Binder edits against a tetratricopeptide repeat protein

The target is a tetratricopeptide repeat protein from Planctomycetaceae, and the binder is a nanobody. Residues are numbered sequentially along each chain as shown.

Target sequence: MTRREKLQQMLQDSPEDTFLLYGMAMDYASSQEWEPALATFDQVLSVDPGYVAAYFQKGQILARMDRIDDARSVLSEGIEVGRKVGEDHAVGEMTDFLQSL
Starting nanobody: EVQLVESGGGLVQPGGSLRLSCAASGGTDPNSYFGWFRQAPGKEREFVAAILEDIGFAAYADSVKGRFTISADNSKNTAYLQMNSLKPEDTAVYYCAKIKSGMRKDWGQGTLVTVSS

This is the structural model for those sequences.
């Protein structure tokens, strides 16, 4: 059973588990399946809008797709959310990445 | 029914390290995964780390990222939490859990970690 098949099976039982959804999105990203990865990170954010890591992952994917304006937008949103929820490490990472674009 | 037993807690100085273990026994659901949570006095229980070892995936709370490492040995049905660079704010009772559906968590009794000079 592949990583993706295992995650799909577990998500049938747990369709809104953000840990599993995040894992699925990361699996798509590792296979360079950018559009499904972005859609799955959006599912994470629909369940938990405070899932700061998902903003950072989307920003990195969008930048790789040469969608620089979109990457800046999602990173700026992620920085705002990260400050609100107190995720200082994540805020620092996204800030550094945003400045490199 | 799953039984979870945490161990490895104790008193440690700031900057120190501890390794927690969680042994699971009984009929475990193959579609569940290990997580670590903690509860400081007067605070809500909070997520620390989770792992799905079958696929090599782990996630961490931002406050412990870079300092804590979760691992698991599915052949022993055991999870571990390596805690490095400990700070007074890490003081809490640490709970192991087997998680399924986000809705059902099987909990251990907890192990106390105190970080104090």
């Amino acid at each position: 059973m592949t990583r993706r098949e295992k995650l799909q099976q577990m998500l049938q039982d747990s369709p809104e588990d953000t840990f599993l959804l995040y894992g699925m999105a990361m699996d798509y990203a590792s296979s360079q399946e950018w559009e499904p990865a972005l859609a799955t990170f959006d599912q994470v954010l629909s369940v938990d809008p405070g899932y700061v890591a998902a903003y950072f992952q989307k920003g990195q994917i969008l930048a790789r797709m040469d969608r620089i304006d979109d990457a800046r937008s999602v990173l700026s949103e992620g920085i705002e959310v990260g400050r609100k929820v107190g995720e200082d490490h994540a805020v620092g990472e996204m800030t550094d990445f945003l400045q490199s674009l | 029914e799953v039984q979870l037993v945490e161990s490895g807690g104790g008193l440690v100085q700031p900057g120190g390290s501890l390794r927690l273990s969680c042994a699971a026994s009984g009929g475990t659901d193959p579609n569940s995964y290990f997580g670590w949570f903690r509860q400081a006095p007067g605070k809500e229980r909070e997520f620390v780390a989770a792992i799905l070892e079958d696929i090599g995936f782990a996630a961490y709370a931002d406050s412990v990222k870079g300092r804590f490492t979760i691992s698991a040995d599915n052949s022993k049905n055991t999870a571990y939490l390596q805690m490095n660079s400990l700070k007074p704010e890490d003081t809490a009772v640490y709970y192991c859990a087997k998680i399924k559906s986000g809705m059902r968590k099987d909990w251990g009794q907890g192990t106390l970690v105190t970080v104090s000079s």

Every structure and every outcome below is computed; nothing here has been measured in an assay.

1. The starting design is the first baseline. Its A50, in the second binding loop (CDR2), packs against the target's F19. The edit A50->I puts a larger greasy side chain there. Would one anticipate this mutant to bind the target less well than the baseline? Yes, much weaker binding is predicted, so A50 stays. I50 still packs on F19, but nearby contacts shift: the binder's N31 loses its hydrogen bond to Q9, L52 leaves M10 for L20, and the S101 backbone loses its hydrogen bond to S14. The extra bulk probably disturbs a snug fit.

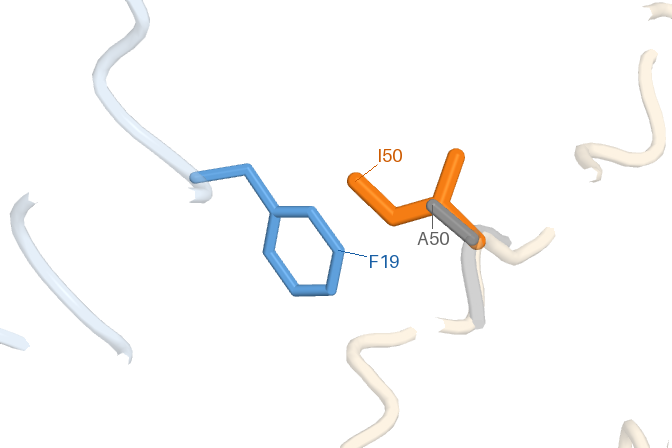
Close-up of A50->I near the target's F19, with the old side chain in gray, the new one in orange and the target in blue. Dashes in these pictures mark polar contacts in a single prediction; the description keeps to bonds found in a majority of the models.

2. Two edits come together here. F57, in CDR2, packs on the target's F19, Y22 and G23, and becomes N. S101, in CDR3, makes a backbone hydrogen bond to S14, and becomes T. Should I expect F57->N with S101->T to leave binding to the target intact, or change it? Change it, for the worse, and by a large predicted margin; the baseline stands. N57 keeps only F19, and T101 merely grazes D13 and S14. A small polar side chain probably covers this greasy patch poorly, though the pair doesn't show how much each edit matters.

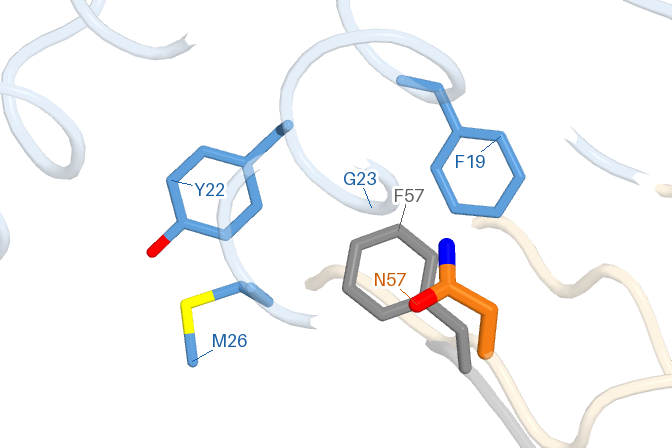
Close-up of F57->N, with the target's F19, Y22, G23 and M26.

3. This mutant pairs P30->Y in CDR1 with K100->V in CDR3. P30 offers a backbone hydrogen bond to the target's K6, while K100 packs on D13. What's the effect of the two edits on binding to the target? Negative, and strongly so, in the prediction. The baseline is kept. The model doesn't settle on a trustworthy pose, so there are no new contacts to read. Valine can't offer D13 the positive charge that lysine does, which may contribute, but the two edits can't be separated.

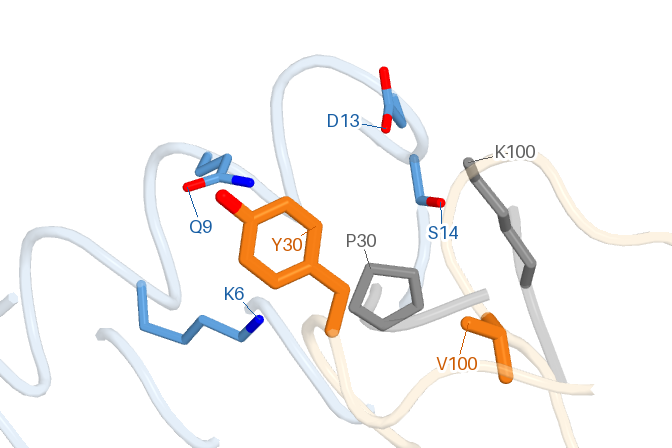
Close-up of P30->Y and K100->V laid onto the earlier design's pose, with the target's K6, Q9, D13 and S14.

4. Y33, in CDR1, does two jobs: it hydrogen-bonds to the target's D17 and packs on D17, F19 and L20. The edit Y33->I keeps a greasy side chain but drops the ring and the hydroxyl. I'd be much obliged if you could tell me whether it improves the predicted affinity of this binder for the target. No, predicted affinity drops sharply, and Y33 remains in the baseline. The modelled complex is too uncertain to give contacts for I33. A likely reason is that isoleucine has no polar group with which to replace the bond to D17.

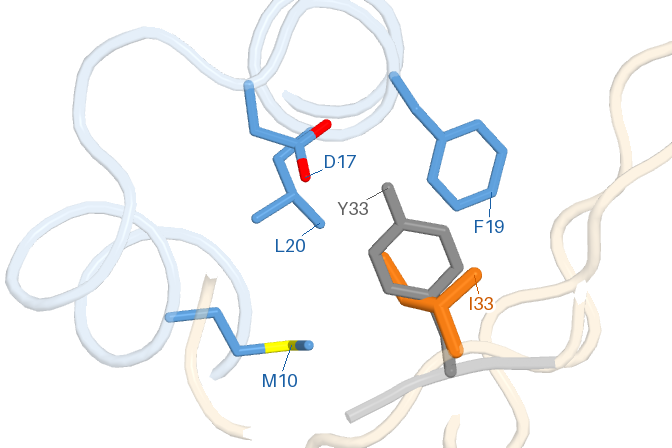
Close-up of Y33->I laid onto the earlier design's pose, with the target's M10, D17, F19 and L20.

5. L52, in CDR2, packs on the target's M10 and F19. M103, in CDR3, has no steady target contact in this baseline. The mutant makes both L52->D and M103->G. Would one anticipate it to bind the target less well than the baseline? Yes, far weaker binding is predicted, and neither edit is carried forward. No reliable pose emerges for either new residue. Placing a charged aspartate against greasy M10 and F19 is a plausible cause, although the glycine came along with it and can't be ruled out.

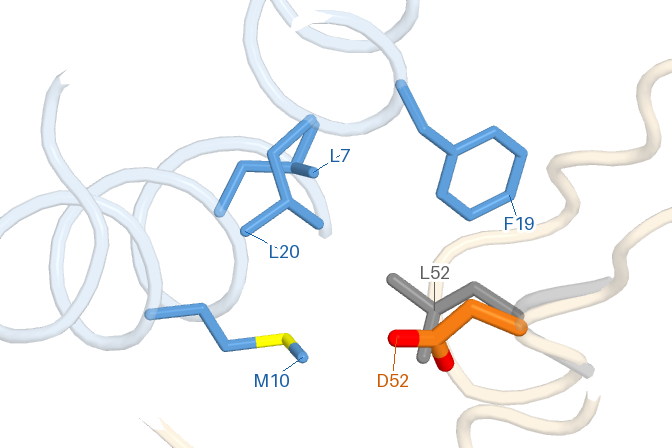
Close-up of L52->D laid onto the earlier design's pose, with the target's L7, M10, F19 and L20.

6. Position 52 changes again, this time with its neighbor D54, also in CDR2. L52 packs on the target's M10 and F19; D54 forms a salt bridge with K6. The edits are L52->I and D54->E. Should I expect them to leave binding to the target intact, or change it? Change it, for the better, according to the prediction; both edits enter the baseline. I52 packs on the same M10 and F19, while E54 keeps the salt bridge and also packs on K6. The longer acidic side chain may explain some of the gain, but the pair doesn't divide the credit.

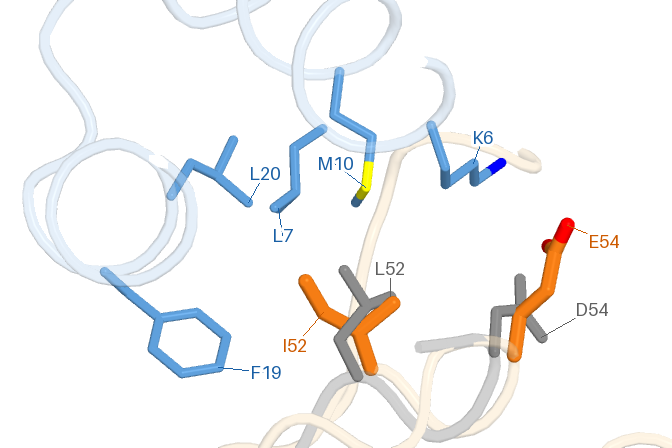
Close-up of L52->I and D54->E, with the target's K6, L7, M10, F19 and L20.

7. G56 sits in CDR2 between two residues that do touch the target, yet has no steady contact of its own. The edit G56->D adds a negative charge. What's the effect on binding to the target? Neutral, as predicted; the glycine is kept. D56 finds no steady target contact either, which fits an outcome that hardly moves: a charge with no partner nearby has little to gain.

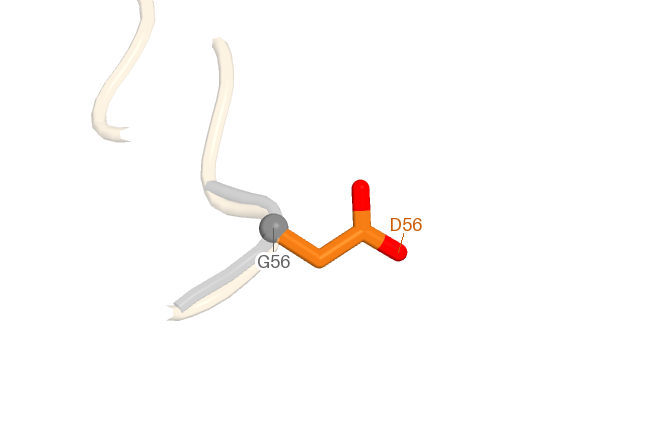
Close-up of G56->D, where no target residue is close enough to be drawn.

8. The next mutant changes two aromatic residues at once, Y33->S in CDR1 and F57->R in CDR2. In the current baseline Y33 hydrogen-bonds to the target's D17 and packs on M10, D17, F19 and L20, while F57 packs on F19, Y22 and G23. I'd be much obliged if you could tell me whether the pair improves the binder's predicted affinity for the target. No, predicted affinity falls a long way, and the baseline keeps both aromatics. Neither new residue can be placed with confidence. Two rings' worth of packing is removed at once, a likely reason, but the share due to each is unknown.

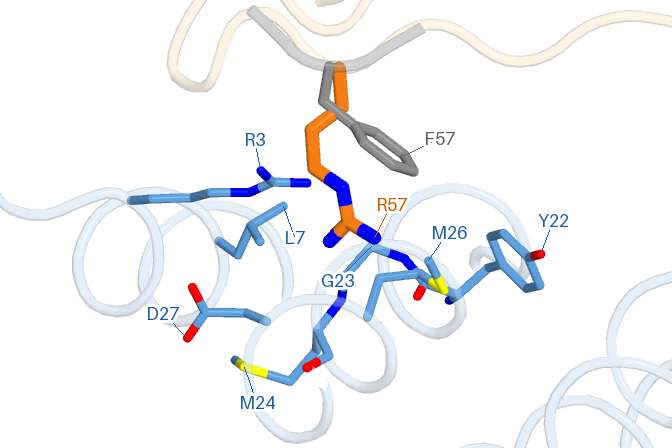
Close-up of F57->R laid onto the earlier design's pose, with the target's R3, L7, Y22, G23, M24, M26 and D27.

9. K100, in CDR3, now both packs on the target's D13 and forms a salt bridge with it. The edit K100->S gives up that charge for a small polar side chain. Would one anticipate this mutant to bind the target less well than the baseline? No; better binding is predicted, and S100 joins I52 and E54 in the baseline. S100 itself only brushes S14, and N31 loses a hydrogen bond to D13. Its neighbors gain, though: S101 packs on D13, and the G102 backbone hydrogen-bonds to the D13 backbone and to S14. The smaller side chain may let this loop sit closer.

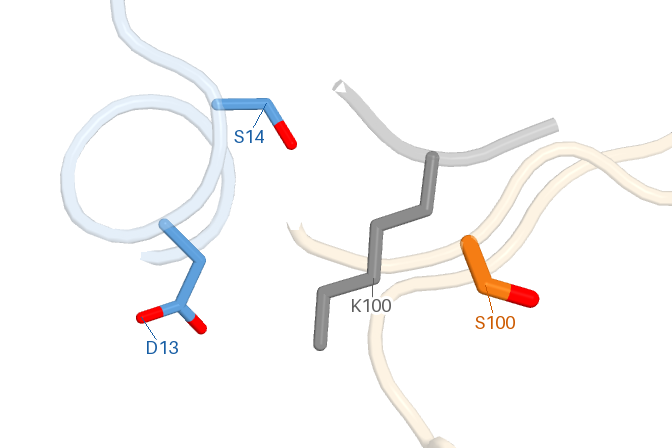
Close-up of K100->S, with the target's D13 and S14.

10. Here P30->T in CDR1 is joined by I52->V in CDR2. P30 makes a backbone hydrogen bond to the target's K6, and I52 packs on M10 and F19. Should I expect the two edits to leave binding to the target intact, or change it? Change it, for the worse, with a large predicted loss; P30 and I52 stay. The computed pose is too doubtful to show what T30 or V52 touches. Valine is slightly smaller than isoleucine and may fill the space less well, but that seems a modest change for so big a drop, and the threonine may share the blame.

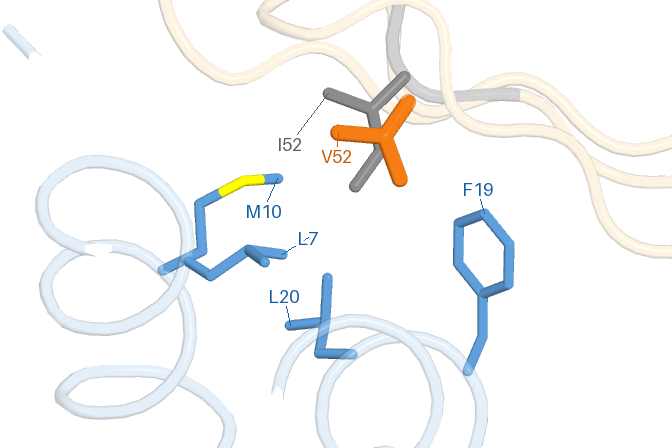
Close-up of I52->V laid onto the earlier design's pose, with the target's L7, M10, F19 and L20.

11. Y33->I returns, now with A50->G. Y33, in CDR1, hydrogen-bonds to the target's D17 and packs on D17, F19 and L20; A50, in CDR2, packs on F19. What's the effect of this pair on binding to the target? Negative, with a wide predicted gap to the baseline, which is unchanged. Again the model commits to no dependable pose. Y33->I did as badly alone in the earlier baseline, so losing the tyrosine's polar group is a likely cause here too. What the glycine adds remains unclear.

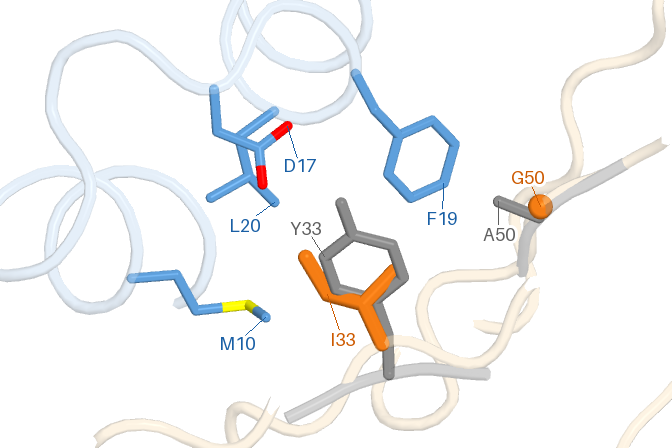
Close-up of Y33->I and A50->G laid onto the earlier design's pose, with the target's M10, D17, F19 and L20.

12. F57, in CDR2, packs on the target's F19, Y22 and G23. The edit F57->G removes the whole side chain and changes nothing else. I'd be much obliged if you could tell me whether it improves the predicted affinity of this binder for the target. No, predicted affinity drops steeply, and F57 is retained. The complex can't be modelled with any assurance. With a single edit the loss belongs to this position, and the simplest inference is that glycine has no side chain to cover the patch that phenylalanine covers.

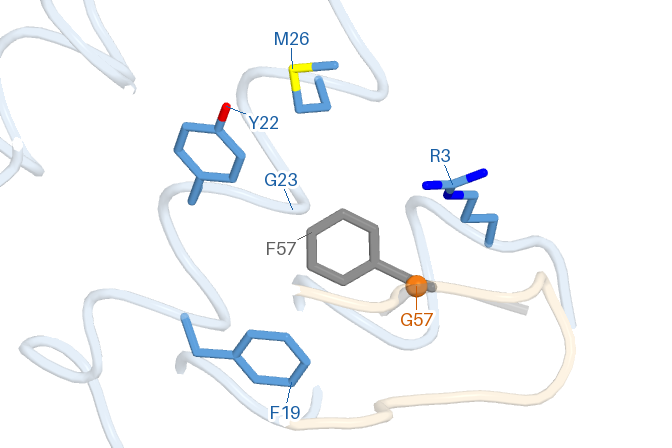
Close-up of F57->G laid onto the earlier design's pose, with the target's R3, F19, Y22, G23 and M26.

13. This mutant combines Y33->H in CDR1 with A50->T in CDR2. Y33 hydrogen-bonds to the target's D17 and packs on D17, F19 and L20, and A50 packs on F19. Would one anticipate weaker binding to the target than the baseline shows? Yes, much weaker binding is predicted, and both original residues stay. H33 and T50 each pack on F19, but contact with D17 and L20 at position 33 is gone. Elsewhere N31 no longer packs on Q9, and the M103 backbone loses its hydrogen bond to S14. Histidine's smaller ring may reach less of the surface, though threonine's part can't be told apart.

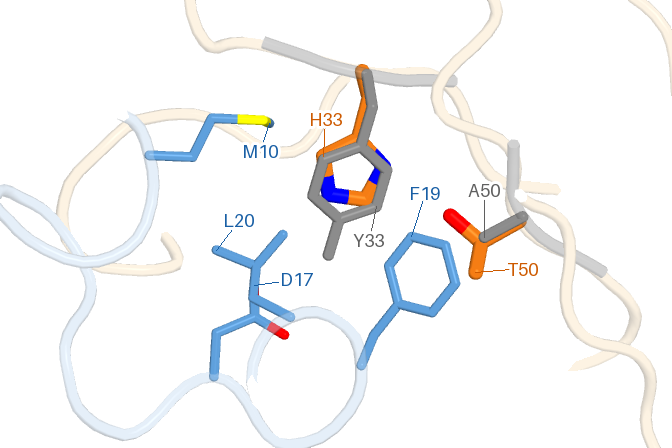
Close-up of Y33->H and A50->T, with the target's M10, D17, F19 and L20.

14. Y33->F keeps the ring in CDR1 but removes the hydroxyl; I52->W, in CDR2, swaps a medium greasy side chain for a very large one. Y33 hydrogen-bonds to the target's D17 and packs on D17, F19 and L20, while I52 packs on M10 and F19. Should I expect the pair to leave binding to the target intact, or change it? Change it, for the worse, and heavily, by the prediction; the baseline holds. No pose is firm enough to interpret. Phenylalanine can't make the hydrogen bond to D17, and tryptophan may be too bulky beside M10 and F19; either or both could be responsible.

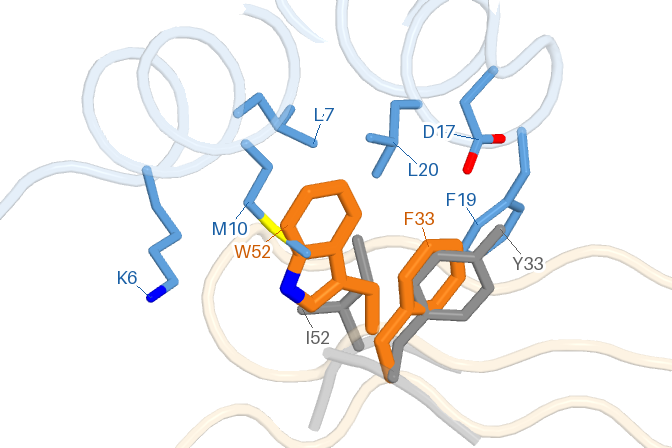
Close-up of Y33->F and I52->W laid onto the earlier design's pose, with the target's K6, L7, M10, D17, F19 and L20.

15. S32, in CDR1, just grazes the target's M10. M103, in CDR3, now makes a backbone hydrogen bond to S14 and packs on E16 and D17. The edits are S32->L and M103->S. What's their effect on binding to the target? Negative, by a large predicted margin, so neither is adopted. L32 does pack on M10, and S103 keeps the backbone bond to S14 but loses the packing on E16 and D17. The hydrogen bonds from P30 and N31 to K6 also vanish. Serine is probably too short to replace methionine's packing, but the leucine may be what upsets CDR1.

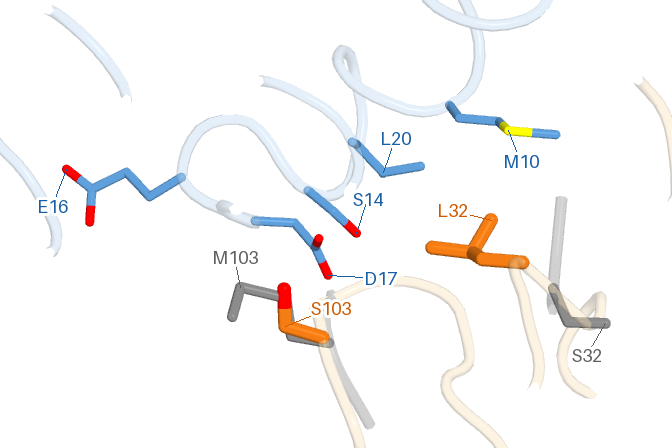
Close-up of S32->L and M103->S, with the target's M10, S14, E16, D17 and L20.

16. M103, in CDR3, is changed alone this time. Its backbone hydrogen-bonds to the target's S14, and its side chain packs on E16 and D17. The edit M103->F brings in a rigid ring. I'd be much obliged if you could tell me whether it improves the binder's predicted affinity for the target. No, predicted affinity drops greatly, and methionine stays. F103 holds no steady contact with the target at all. The stiff, bulky ring may not fit where a flexible methionine does.

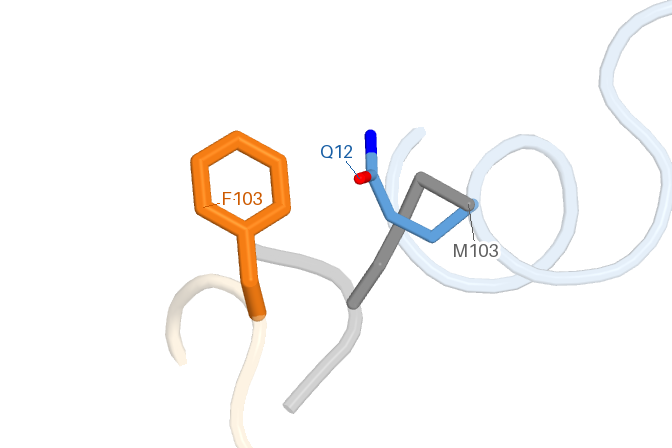
Close-up of M103->F with the old binder laid onto the new pose, and the target's Q12.

17. Y33, in CDR1, hydrogen-bonds to the target's D17 and packs on D17, F19 and L20. The edit Y33->M offers a long, flexible, greasy side chain in its place. Would one anticipate this mutant to bind the target less well than the baseline? Yes, far weaker binding is predicted, and the tyrosine is kept. The model gives no pose worth reading for M33. Methionine has neither the ring nor the hydroxyl, so greasy length alone is probably not enough here.

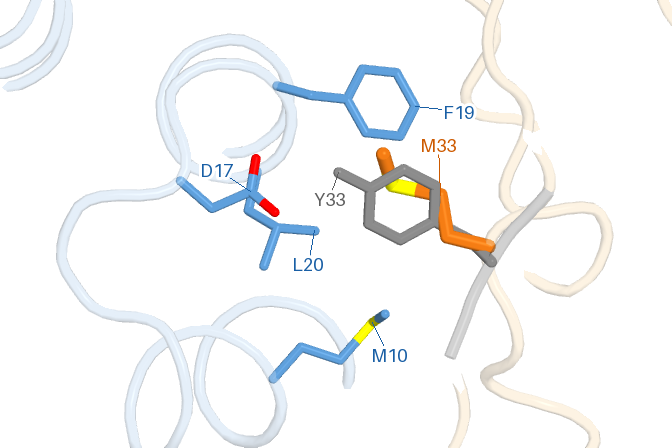
Close-up of Y33->M laid onto the earlier design's pose, with the target's M10, D17, F19 and L20.

18. N31, in CDR1, hydrogen-bonds to the target's K6 and packs on Q9 and M10. The edit N31->W replaces this small polar side chain with a large aromatic one. Should I expect it to leave binding to the target intact, or change it? Change it, for the worse, with a large predicted drop; N31 remains. W31 has no credible modelled position. Tryptophan is much bigger and can't stand in for the amide that asparagine offers K6, which probably accounts for at least part of the loss.

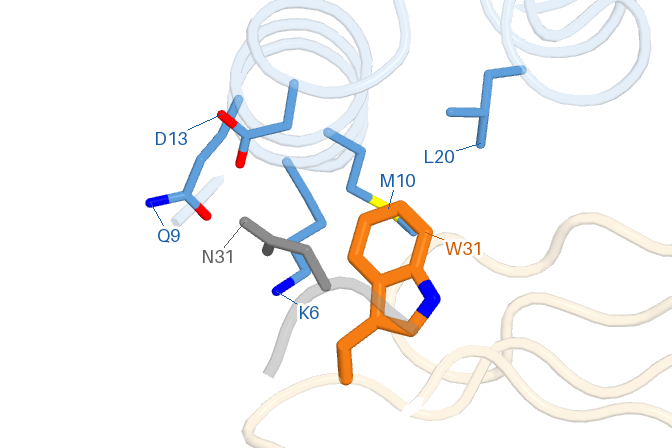
Close-up of N31->W laid onto the earlier design's pose, with the target's K6, Q9, M10, D13 and L20.

19. Two small, lightly placed residues change together: S32->V in CDR1 and A58->V in CDR2. S32 just brushes the target's M10, and A58 just brushes F19. What's the effect of the pair on binding to the target? Negative, and by a long way, in the prediction; the baseline is unchanged. V32 and V58 touch M10 and F19 as lightly as before, so the contacts don't explain the loss.

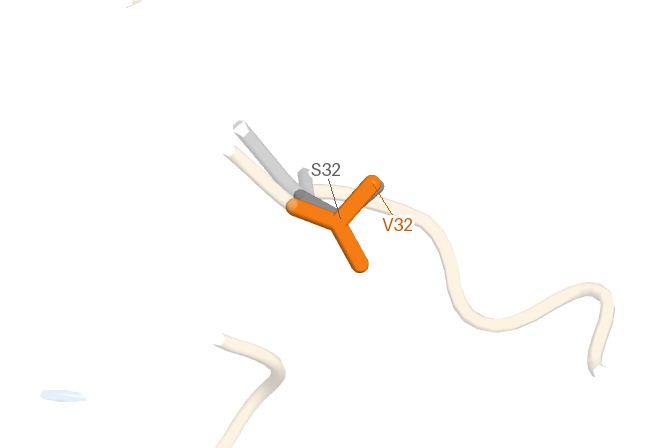
Close-up of S32->V, where no target residue is close enough to be drawn.

The overall best is therefore the starting design with L52->I, D54->E and K100->S. It is predicted to bind far better than the start, with a confident modelled interface.

Final nanobody: EVQLVESGGGLVQPGGSLRLSCAASGGTDPNSYFGWFRQAPGKEREFVAAIIEEIGFAAYADSVKGRFTISADNSKNTAYLQMNSLKPEDTAVYYCAKISSGMRKDWGQGTLVTVSS

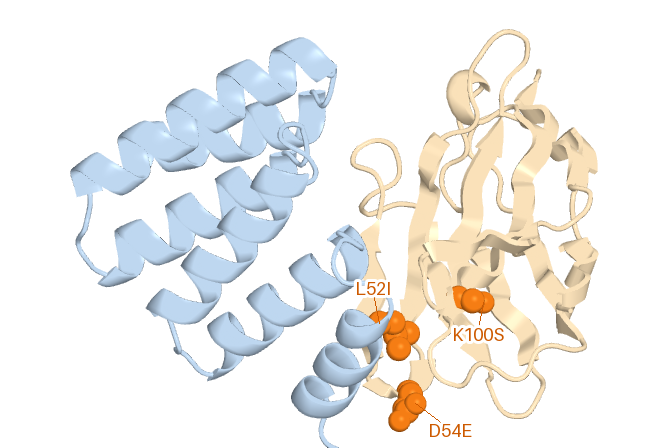
The whole final complex, with the target in pale blue, the binder in pale orange, and the side chains that differ from the start as orange spheres.

What does this target want from a binder? The predictions favor aromatic side chains at two positions. Y33 meets D17, F19 and L20, and no replacement tried there holds up; isoleucine and methionine fail on their own. F57 covers F19, Y22 and G23, and glycine fails there alone. Between them, A50 should stay small, since isoleucine is too much; glycine and threonine also came with losses, but only beside changes to Y33. Position 52 wants a medium greasy side chain against M10 and F19. Isoleucine serves in the best design, while aspartate, valine and tryptophan each appeared in losing pairs, so their own effects remain uncertain.

Around this greasy center, the predictions favor polar and charged partners. An acid at 54 suits K6, with glutamate in the best design, and N31 should stay small and polar. In CDR3, a small serine at 100 is favored over lysine, even at the cost of a salt bridge with D13, and M103 is better left alone than made into phenylalanine. D62, in the framework, hydrogen-bonds to the backbone of H89 and A90 despite sitting near the like-charged E87; it was never varied, so its worth is untested. Avoid, above all, stripping the rings from 33 and 57 or crowding 31 and 50. Treat S32 and A58 with care too: changing them together is predicted to be costly, for reasons the contacts don't reveal.